# Designing a minibinder against an Oscillatoriales lipoprotein

The binder covers a surface made mostly of β-strands on a lipoprotein from Oscillatoriales. Charged side chains are scattered among hydrophobic ones there, and one strand offers a free edge of backbone for hydrogen bonding.

The target sequence, possibly one domain of the protein: MLGAAIATTLVGCNSIITERYDATATVTYTWKVEYTTTPVASKDRRIETFASNTLVNHNGEKPPGAVTGPDDRGLWWPALPPRPTVDQIEAAAEVNEKPGTPELLKDVEYQLTYQIGNRQVTKPTNYQVYREVAKAYPEGLPVKFTLGAGDLSVDRAEAQ

The starting 80-residue minibinder: MRFSDDEIRDIFRAFLRVGNKYALKRIIKDYYLRYGSGGGRYVFDFDYNFDQFDYDRFERFLRRGDDDRAYELLRRFLQQ

Predicted complex (target, then binder):
């Protein structure tokens, strides 16, 4: 009898084991300015976004284009985008609007891409999974990924 | 984050169609990018702030059919 790898599936919880994976943490800086109408009409407000910079971290490695890092999450960040100038802020205002102070929005989005047979699958994931892959990747270790409800996400990772 | 009551209701309705933490995070982020404000802060870290939301409790209320308490938990978070 030939030995075969058998994926173990638990009720409400599916897992896969693979050595072909890419965990990404996509970090983004975005400048935002809130505009309010004068006189203020209730709670209505309008948001303009300005310059944005994005950098993709892979598997815990320092990406090309990193300017700062690693941060307390183990992530590298690009240069800050240029802060909007007063001229840019005023030019984006509509009639009877006053701008607020520019806000720098920081965001992180985690995804896992993995291969099963000849298929490539990409799903949302989380910080724990990213960190497990960051530790396993330099050693080339297979990783067991536990899927979330409906197989819509990767919720846990465990190096093998 | 300072969302209007209408925006919060829209976020809640959108979440109910998809129903997981990652979907909720993406929905709130999309709304924040278009409509949200940090209330005068110079830097707002969306990922860090979303991690403060008690999603497990939110999901438990929904599983028990207590939509009112789930909504109120979300509303309190989105109006801080």
């Amino acid at each position: 009898m030939l030995g075969a790898a058998i994926a173990t599936t638990l009720v409400g919880c599916n897992s896969i084991i693979t050595e072909r994976y890419d965990a990404t943490a996509t970090v983004t800086y975005t400048w935002k300015v809130e505009y309010t109408t004068t006189p203020v009409a209730s709670k209505d407000r309008r948001i303009e976004t300005f310059a944005s910079n994005t950098l993709v971290n892979h598997n815990g490695e320092k990406p090309p284009g990193a300017v700062t890092g690693p941060d307390d999450r183990g992530l590298w960040w690009p240069a800050l985008p240029p802060r909007p100038t007063v001229d840019q802020i005023e030019a984006a205002a509509e009639v009877n609007e006053k701008p607020g102070t520019p806000e720098l929005l920081k965001d992180v989005e985690y995804q896992l891409t993995y291969q099963i047979g000849n298929r490539q699958v990409t799903k949302p994931t989380n910080y724990q999974v990213y960190r497990e892959v960051a530790k396993a990747y330099p050693e080339g270790l297979p990783v067991k990924f536990t899927l979330g409800a409906g197989d819509l996400s990767v919720d846990r990772a465990e190096a093998q | 984050m300072r969302f209007s009551d209408d925006e919060i209701r829209d976020i809640f309705r959108a979440f109910l169609r998809v129903g997981n933490k990652y979907a909720l995070k993406r929905i709130i982020k999309d709304y924040y990018l278009r409509y949200g404000s940090g209330g005068g802060r110079y830097v707002f870290d969306f990922d860090y702030n979303f991690d403060q939301f008690d999603y497990d409790r939110f999901e438990r209320f929904l599983r028990r059919g207590d939509d009112d308490r789930a909504y109120e938990l979300l509303r309190r978070f989105l109006q801080q």

All structures and binding effects here are computed and would need confirming by experiment.

At the start, binder residues Tyr42, Phe44 and Phe46 pair their backbone with target Leu104 and Lys106. The binder's second helix runs from Tyr22, near target Pro124, to Tyr35, near target Arg45. Each mutant is made from the running best and compared with it.

## 1. G38D and R41L

With G38D and R41L, predicted binding is weaker. In a binder loop, Gly38 hydrogen-bonds through its backbone to target Glu103, whereas Asp38 only grazes that residue, perhaps because the two carboxylates repel. Position 41 makes little contact either way. The binder's Arg26 and Lys29 also lose their salt bridges to target Glu109.

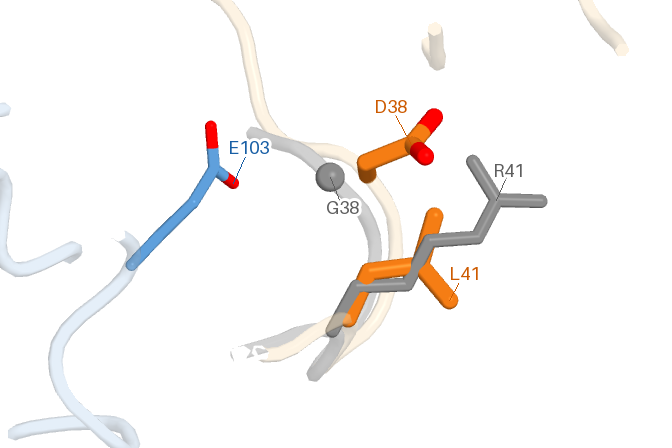
G38D and R41L beside target Glu103, with old side chains in gray, new ones in orange and target residues in blue. Only one of the repeated predictions is pictured each time, with dashes for its possible hydrogen bonds; the text follows the consensus of the predictions, so the two can differ.

## 2. R26Y, K29I, D45E and D47F

Combining R26Y, K29I, D45E and D47F brings a large predicted loss. All four original residues form salt bridges: Arg26 and Lys29 with target Glu109, Lys29 also with target Asp107, and both aspartates with target Arg73. Removing three charges together may be too much, but the mutant cannot be placed reliably, so its contacts are unknown.

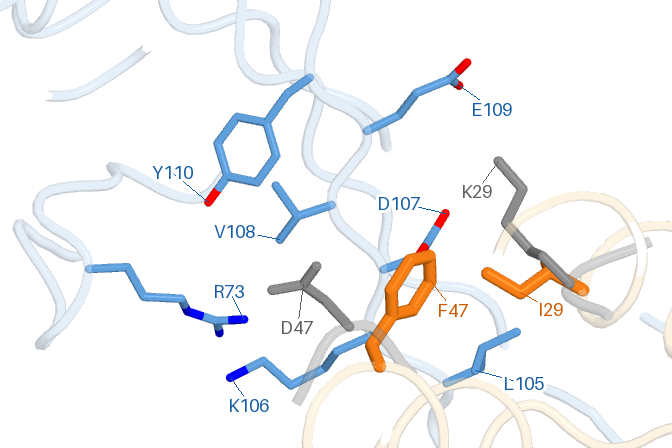
D47F and K29I laid onto the earlier design's pose, with target Arg73 and Leu105 through Tyr110.

## 3. E7D, Y22W and D45Y

The mutant carrying E7D, Y22W and D45Y is a much poorer predicted binder, and its position on the target is uncertain. The original Tyr22 lies against target Pro124, Thr125 and Ser153 and hydrogen-bonds to Asn126 and Asp155. Tryptophan is bulkier and has no hydroxyl, so it may not fit. The other mutations alter the salt-bridge partners of target Arg45 and Arg73 and could matter as much.

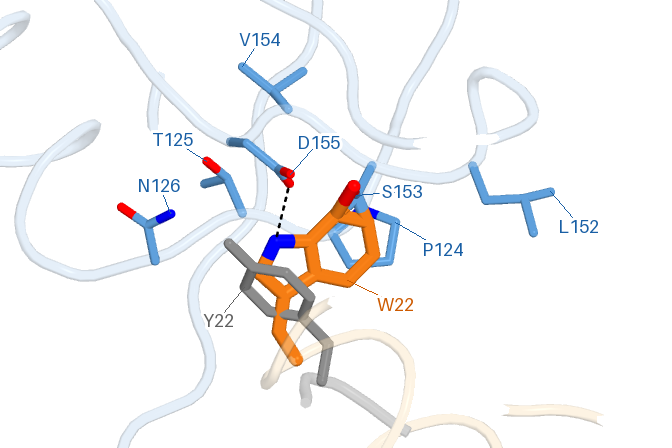
Y22W with target Pro124 through Asn126 and Leu152 through Asp155.

## 4. F3L and N49Y

F3L and N49Y make the modelled interaction stronger, and both are carried forward. Residue 3, near the binder's N-terminus, only brushes target Arg45 before and after, while residue 49 stays off the interface. Binder Asp45 gains a salt bridge to target Lys106, and binder Lys29 loses its bridge to Glu109. This exchange does not clearly explain the gain.

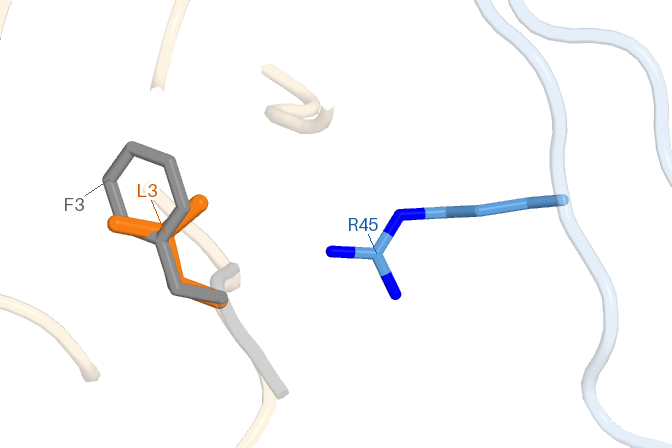
F3L beside target Arg45.

## 5. E7K, Y32R, D47L and Y48W

Computed binding goes down sharply with E7K, Y32R, D47L and Y48W, and the binder docks differently. Tyr32 in the second helix had rested against target Lys32 and Leu105 and hydrogen-bonded to Glu103; Arg32 finds no lasting partner. Binder residues 47 and 48 leave target Arg73 for Glu109 and Leu152, respectively, and Lys7 pairs with target Asp44. The new contacts apparently cannot replace the old arrangement.

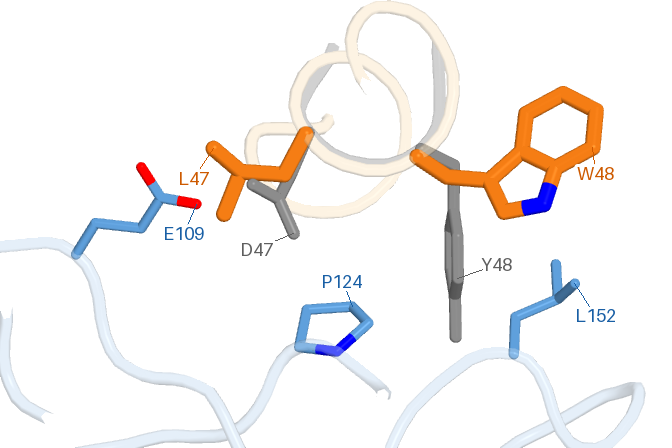
D47L and Y48W with target Glu109, Pro124 and Leu152, the old binder laid onto the new pose.

## 6. G38S, R41S, Y48E and D56E

G38S, R41S, Y48E and D56E give a predicted gain and enter the running best. Ser38 keeps the backbone hydrogen bond to target Glu103 and adds one from its hydroxyl, a small neutral donor well suited to a carboxylate. Ser41 remains marginal, and Glu56 is away from the target.

Other changes look less helpful. Glu48 gives up the tyrosine's contacts with target Asp72 and Arg73 and brings a negative charge near Asp72. Binder Asp45 loses target Lys106, and Asp47 trades its Arg73 salt bridge for a hydrogen bond to the target's Val108 backbone. Ser38 is a plausible contributor to the gain, but it is not tested alone.

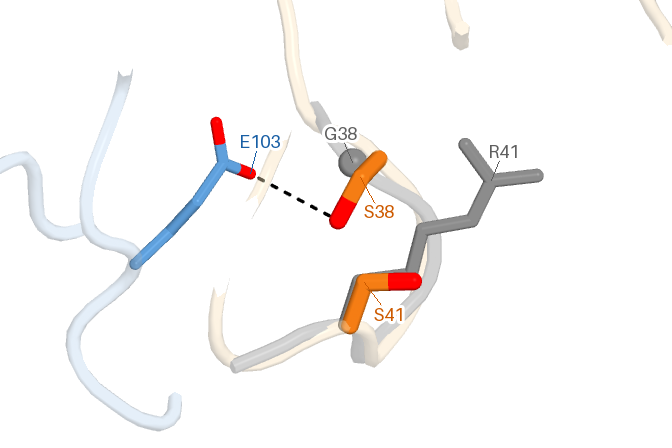
G38S and R41S beside target Glu103.

## 7. S38T, F44M, D45L and E48R

Predicted binding is far weaker with S38T, F44M, D45L and E48R, and no dependable model of the complex emerges. The mutations remove the Phe44 ring from beside target Glu103 and the Asp45 charge from Arg73, both on the binder's pairing strand. They also add a branch at residue 38 and reverse the charge at 48. Their effects cannot be separated.

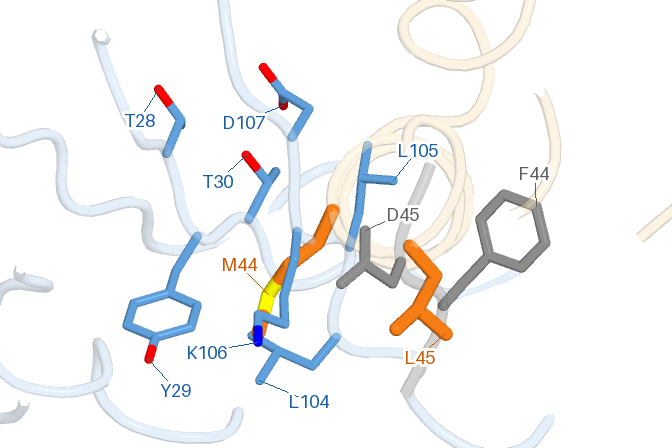
F44M and D45L laid onto the earlier design's pose, with target Thr28 through Thr30 and Leu104 through Asp107.

## 8. E7K, L33S and R34Y

E7K, L33S and R34Y together make a poorer predicted binder. Lys7 cannot keep the glutamate's salt bridge to target Arg45. Leu33 had leaned on target Thr49, which the smaller, polar serine hardly reaches, while residue 34 still just skims target Ile47. Salt bridges return from binder Asp45 to target Lys106 and from Asp47 to Arg73, but they evidently do not compensate.

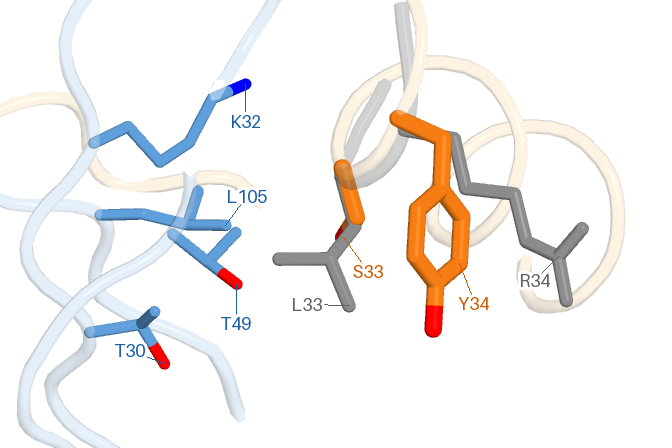
L33S and R34Y with target Thr30, Lys32, Thr49 and Leu105.

## 9. L3E, S41K and F44E

A large predicted loss follows L3E, S41K and F44E. Glu44 keeps the backbone pairing with target Lys106 but loses that with Leu104, along with the ring's contact with Glu103. An acid so near Glu103 is probably unwelcome. Residues 3 and 41 lose their faint contacts, and the binder shifts, breaking the links from its Arg2 and Glu7 to target Glu34 and Arg45.

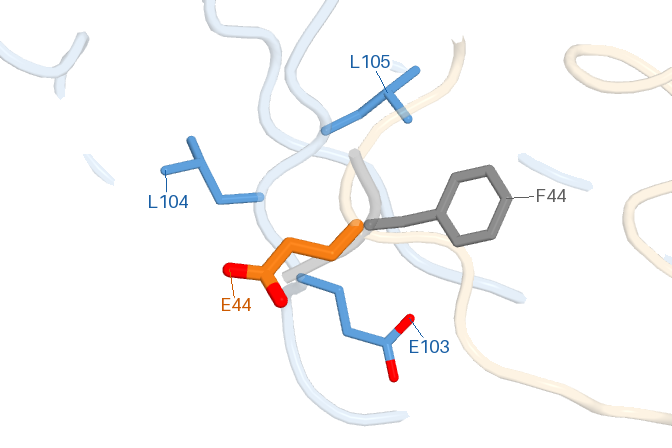
F44E with target Glu103, Leu104 and Leu105.

## 10. G19R, F46Y and F50W

With G19R, F46Y and F50W, computed binding goes up, and this mutant becomes the running best. Tyr46 preserves the backbone pairing with target Lys106 and now lies against Asp107, where a ring with a polar tip may suit the charged surroundings. Binder Leu33 also settles against target Lys32 and Leu105. Arg19 and Trp50 form no persistent contact with the target, though they may help indirectly.

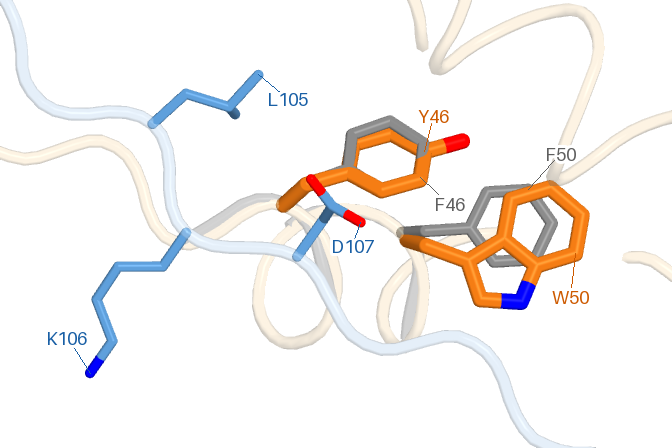
F46Y and F50W with target Leu105, Lys106 and Asp107.

## 11. Y35L, S37H and S41K

The modelled interaction gets much weaker with Y35L, S37H and S41K. Ser37 had hydrogen-bonded to target Glu34, and the larger histidine only brushes it, suggesting that this loop needs a compact donor. Binder Arg2 loses its salt bridge to the same glutamate. Leu35 gains a backbone hydrogen bond to target Arg45, and Lys41 stays peripheral.

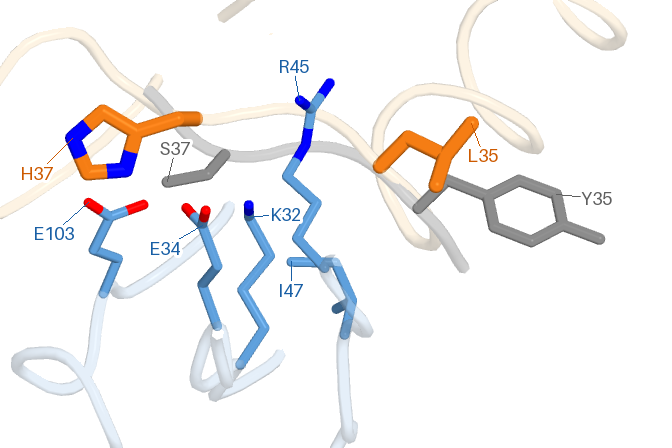
S37H and Y35L with target Lys32, Glu34, Arg45, Ile47 and Glu103.

## 12. R2Q, S37D and E48D

R2Q, S37D and E48D cause a steep predicted loss. Both binder partners of target Glu34 change: Gln2 cannot form the arginine's salt bridge, and Asp37 replaces a hydrogen bond with a nearby negative charge. Asp37 does touch target Arg45, and Asp48 gains a salt bridge to Arg73, but the damage around Glu34 probably outweighs these.

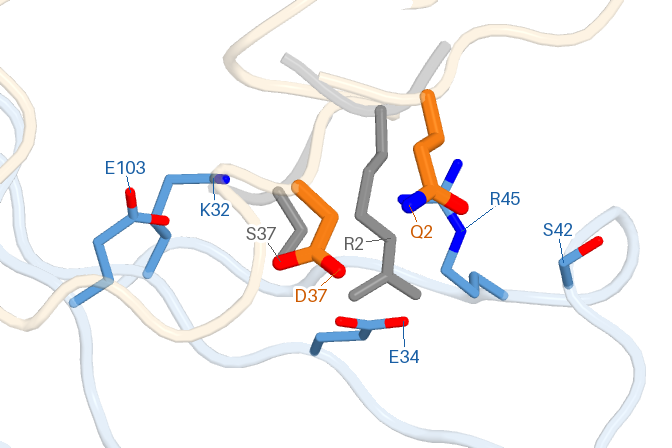
S37D and R2Q with target Lys32, Glu34, Ser42, Arg45 and Glu103.

## 13. R2F, G36S and F44L

Predicted binding is much weaker with R2F, G36S and F44L. Phe2 loses both the salt bridge to target Glu34 and the backbone hydrogen bond to Arg45. Ser36 keeps the glycine's backbone bond to target Lys32, and Leu44 maintains strand pairing while touching target Lys32, Glu103 and Leu105. Losing Arg2 is a likely cause, although binder Tyr32 also loses its hydrogen bonds to target Lys32 and Glu103.

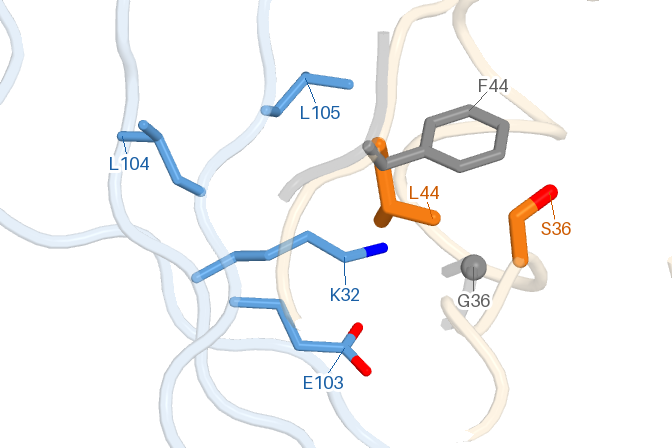
F44L and G36S with target Lys32, Glu103, Leu104 and Leu105.

## 14. L3V and Y35T

L3V and Y35T produce a far poorer predicted binder. Both original side chains touch the target only lightly, and Thr35 even gains a backbone hydrogen bond to target Arg45. However, binder Leu33 loses contact with target Thr30 and Lys32, and Tyr32 no longer rests against Glu103. The larger residues may help seat the helix, but the direct contacts do not explain so large a drop.

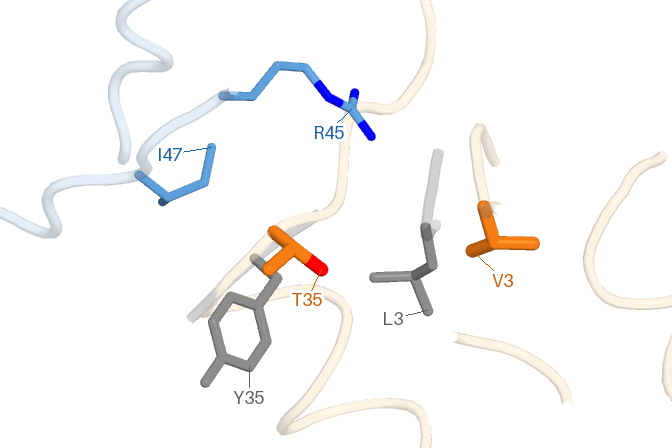
Y35T and L3V with target Arg45 and Ile47.

## 15. Y22S, R34Q, S37N and Y46M

Computed binding falls a long way with Y22S, R34Q, S37N and Y46M. Ser22 reaches only target Pro124, giving up the tyrosine's broad contact and its hydrogen bonds to Asn126 and Asp155. Asn37 touches target Glu34 without hydrogen-bonding, Met46 loses target Asp107, and Gln34 stays marginal. New hydrogen bonds from binder Asn20 and Lys29 seem insufficient to offset these losses.

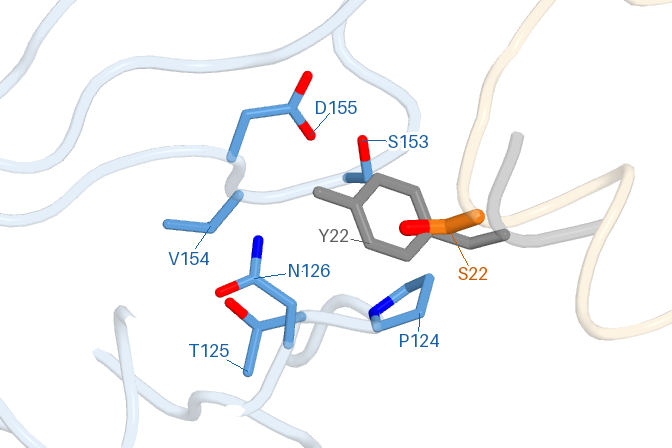
Y22S with target Pro124 through Asn126 and Ser153 through Asp155.

## 16. R26H and F44L

R26H and F44L lead to a predicted loss. His26 makes a hydrogen bond to target Glu109 where arginine made a salt bridge, probably a weaker link because histidine is mostly uncharged. Leu44 retains its backbone pairing but lies against target Leu105 instead of Glu103. Either mutation could be responsible.

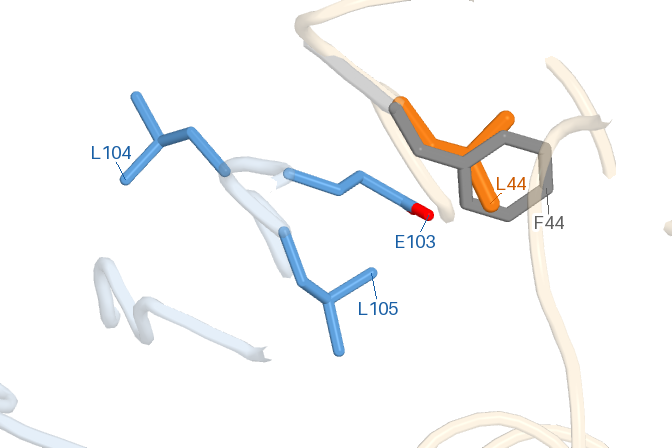
F44L with target Glu103, Leu104 and Leu105.

## The best design

Mutant 10 is the best overall. It carries F3L, G19R, G38S, R41S, F46Y, Y48E, N49Y, F50W and D56E. Its predicted binding is far stronger than that of the starting design, and its interface is modelled with confidence.

Its sequence: MRLSDDEIRDIFRAFLRVRNKYALKRIIKDYYLRYGSSGGSYVFDYDEYWDQFDYERFERFLRRGDDDRAYELLRRFLQQ

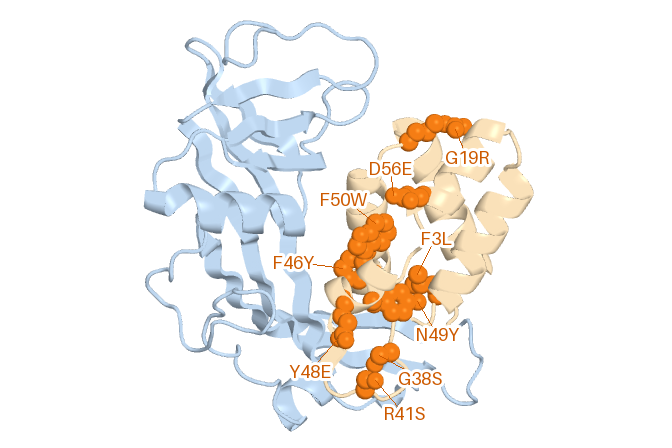
The final complex, with the target in pale blue, the binder in pale orange and side chains that differ from the start as orange spheres.

## What this target wants from a binder

Every mutant combines mutations, so preferences at single positions are inferences. The predictions favor backbone pairing from binder residues 42, 44 and 46 to target Leu104 and Lys106, with phenylalanine at 44 and tyrosine at 46. Along the second helix, they favor Tyr22 against the target's Pro124 and Asp155 region, and Tyr32 and Leu33 over target Leu105.

The target's acids appear best met by positive charges or small donors: binder Arg2 and Ser37 for Glu34, Ser38 for Glu103, Arg26 for Glu109, and Lys29 beside Asp107. Binder Asp45 supplies the opposite charge for target Arg73, and Asp47 bonds to the backbone of target Val108.

The predictions argue against acids at binder positions 37, 38 and 44, against removing the charge at 2 or 26, and against shrinking Tyr22, Leu33 or even the lightly contacting Tyr35. An extra salt bridge to target Arg73 is not expected to make up for losses at these positions.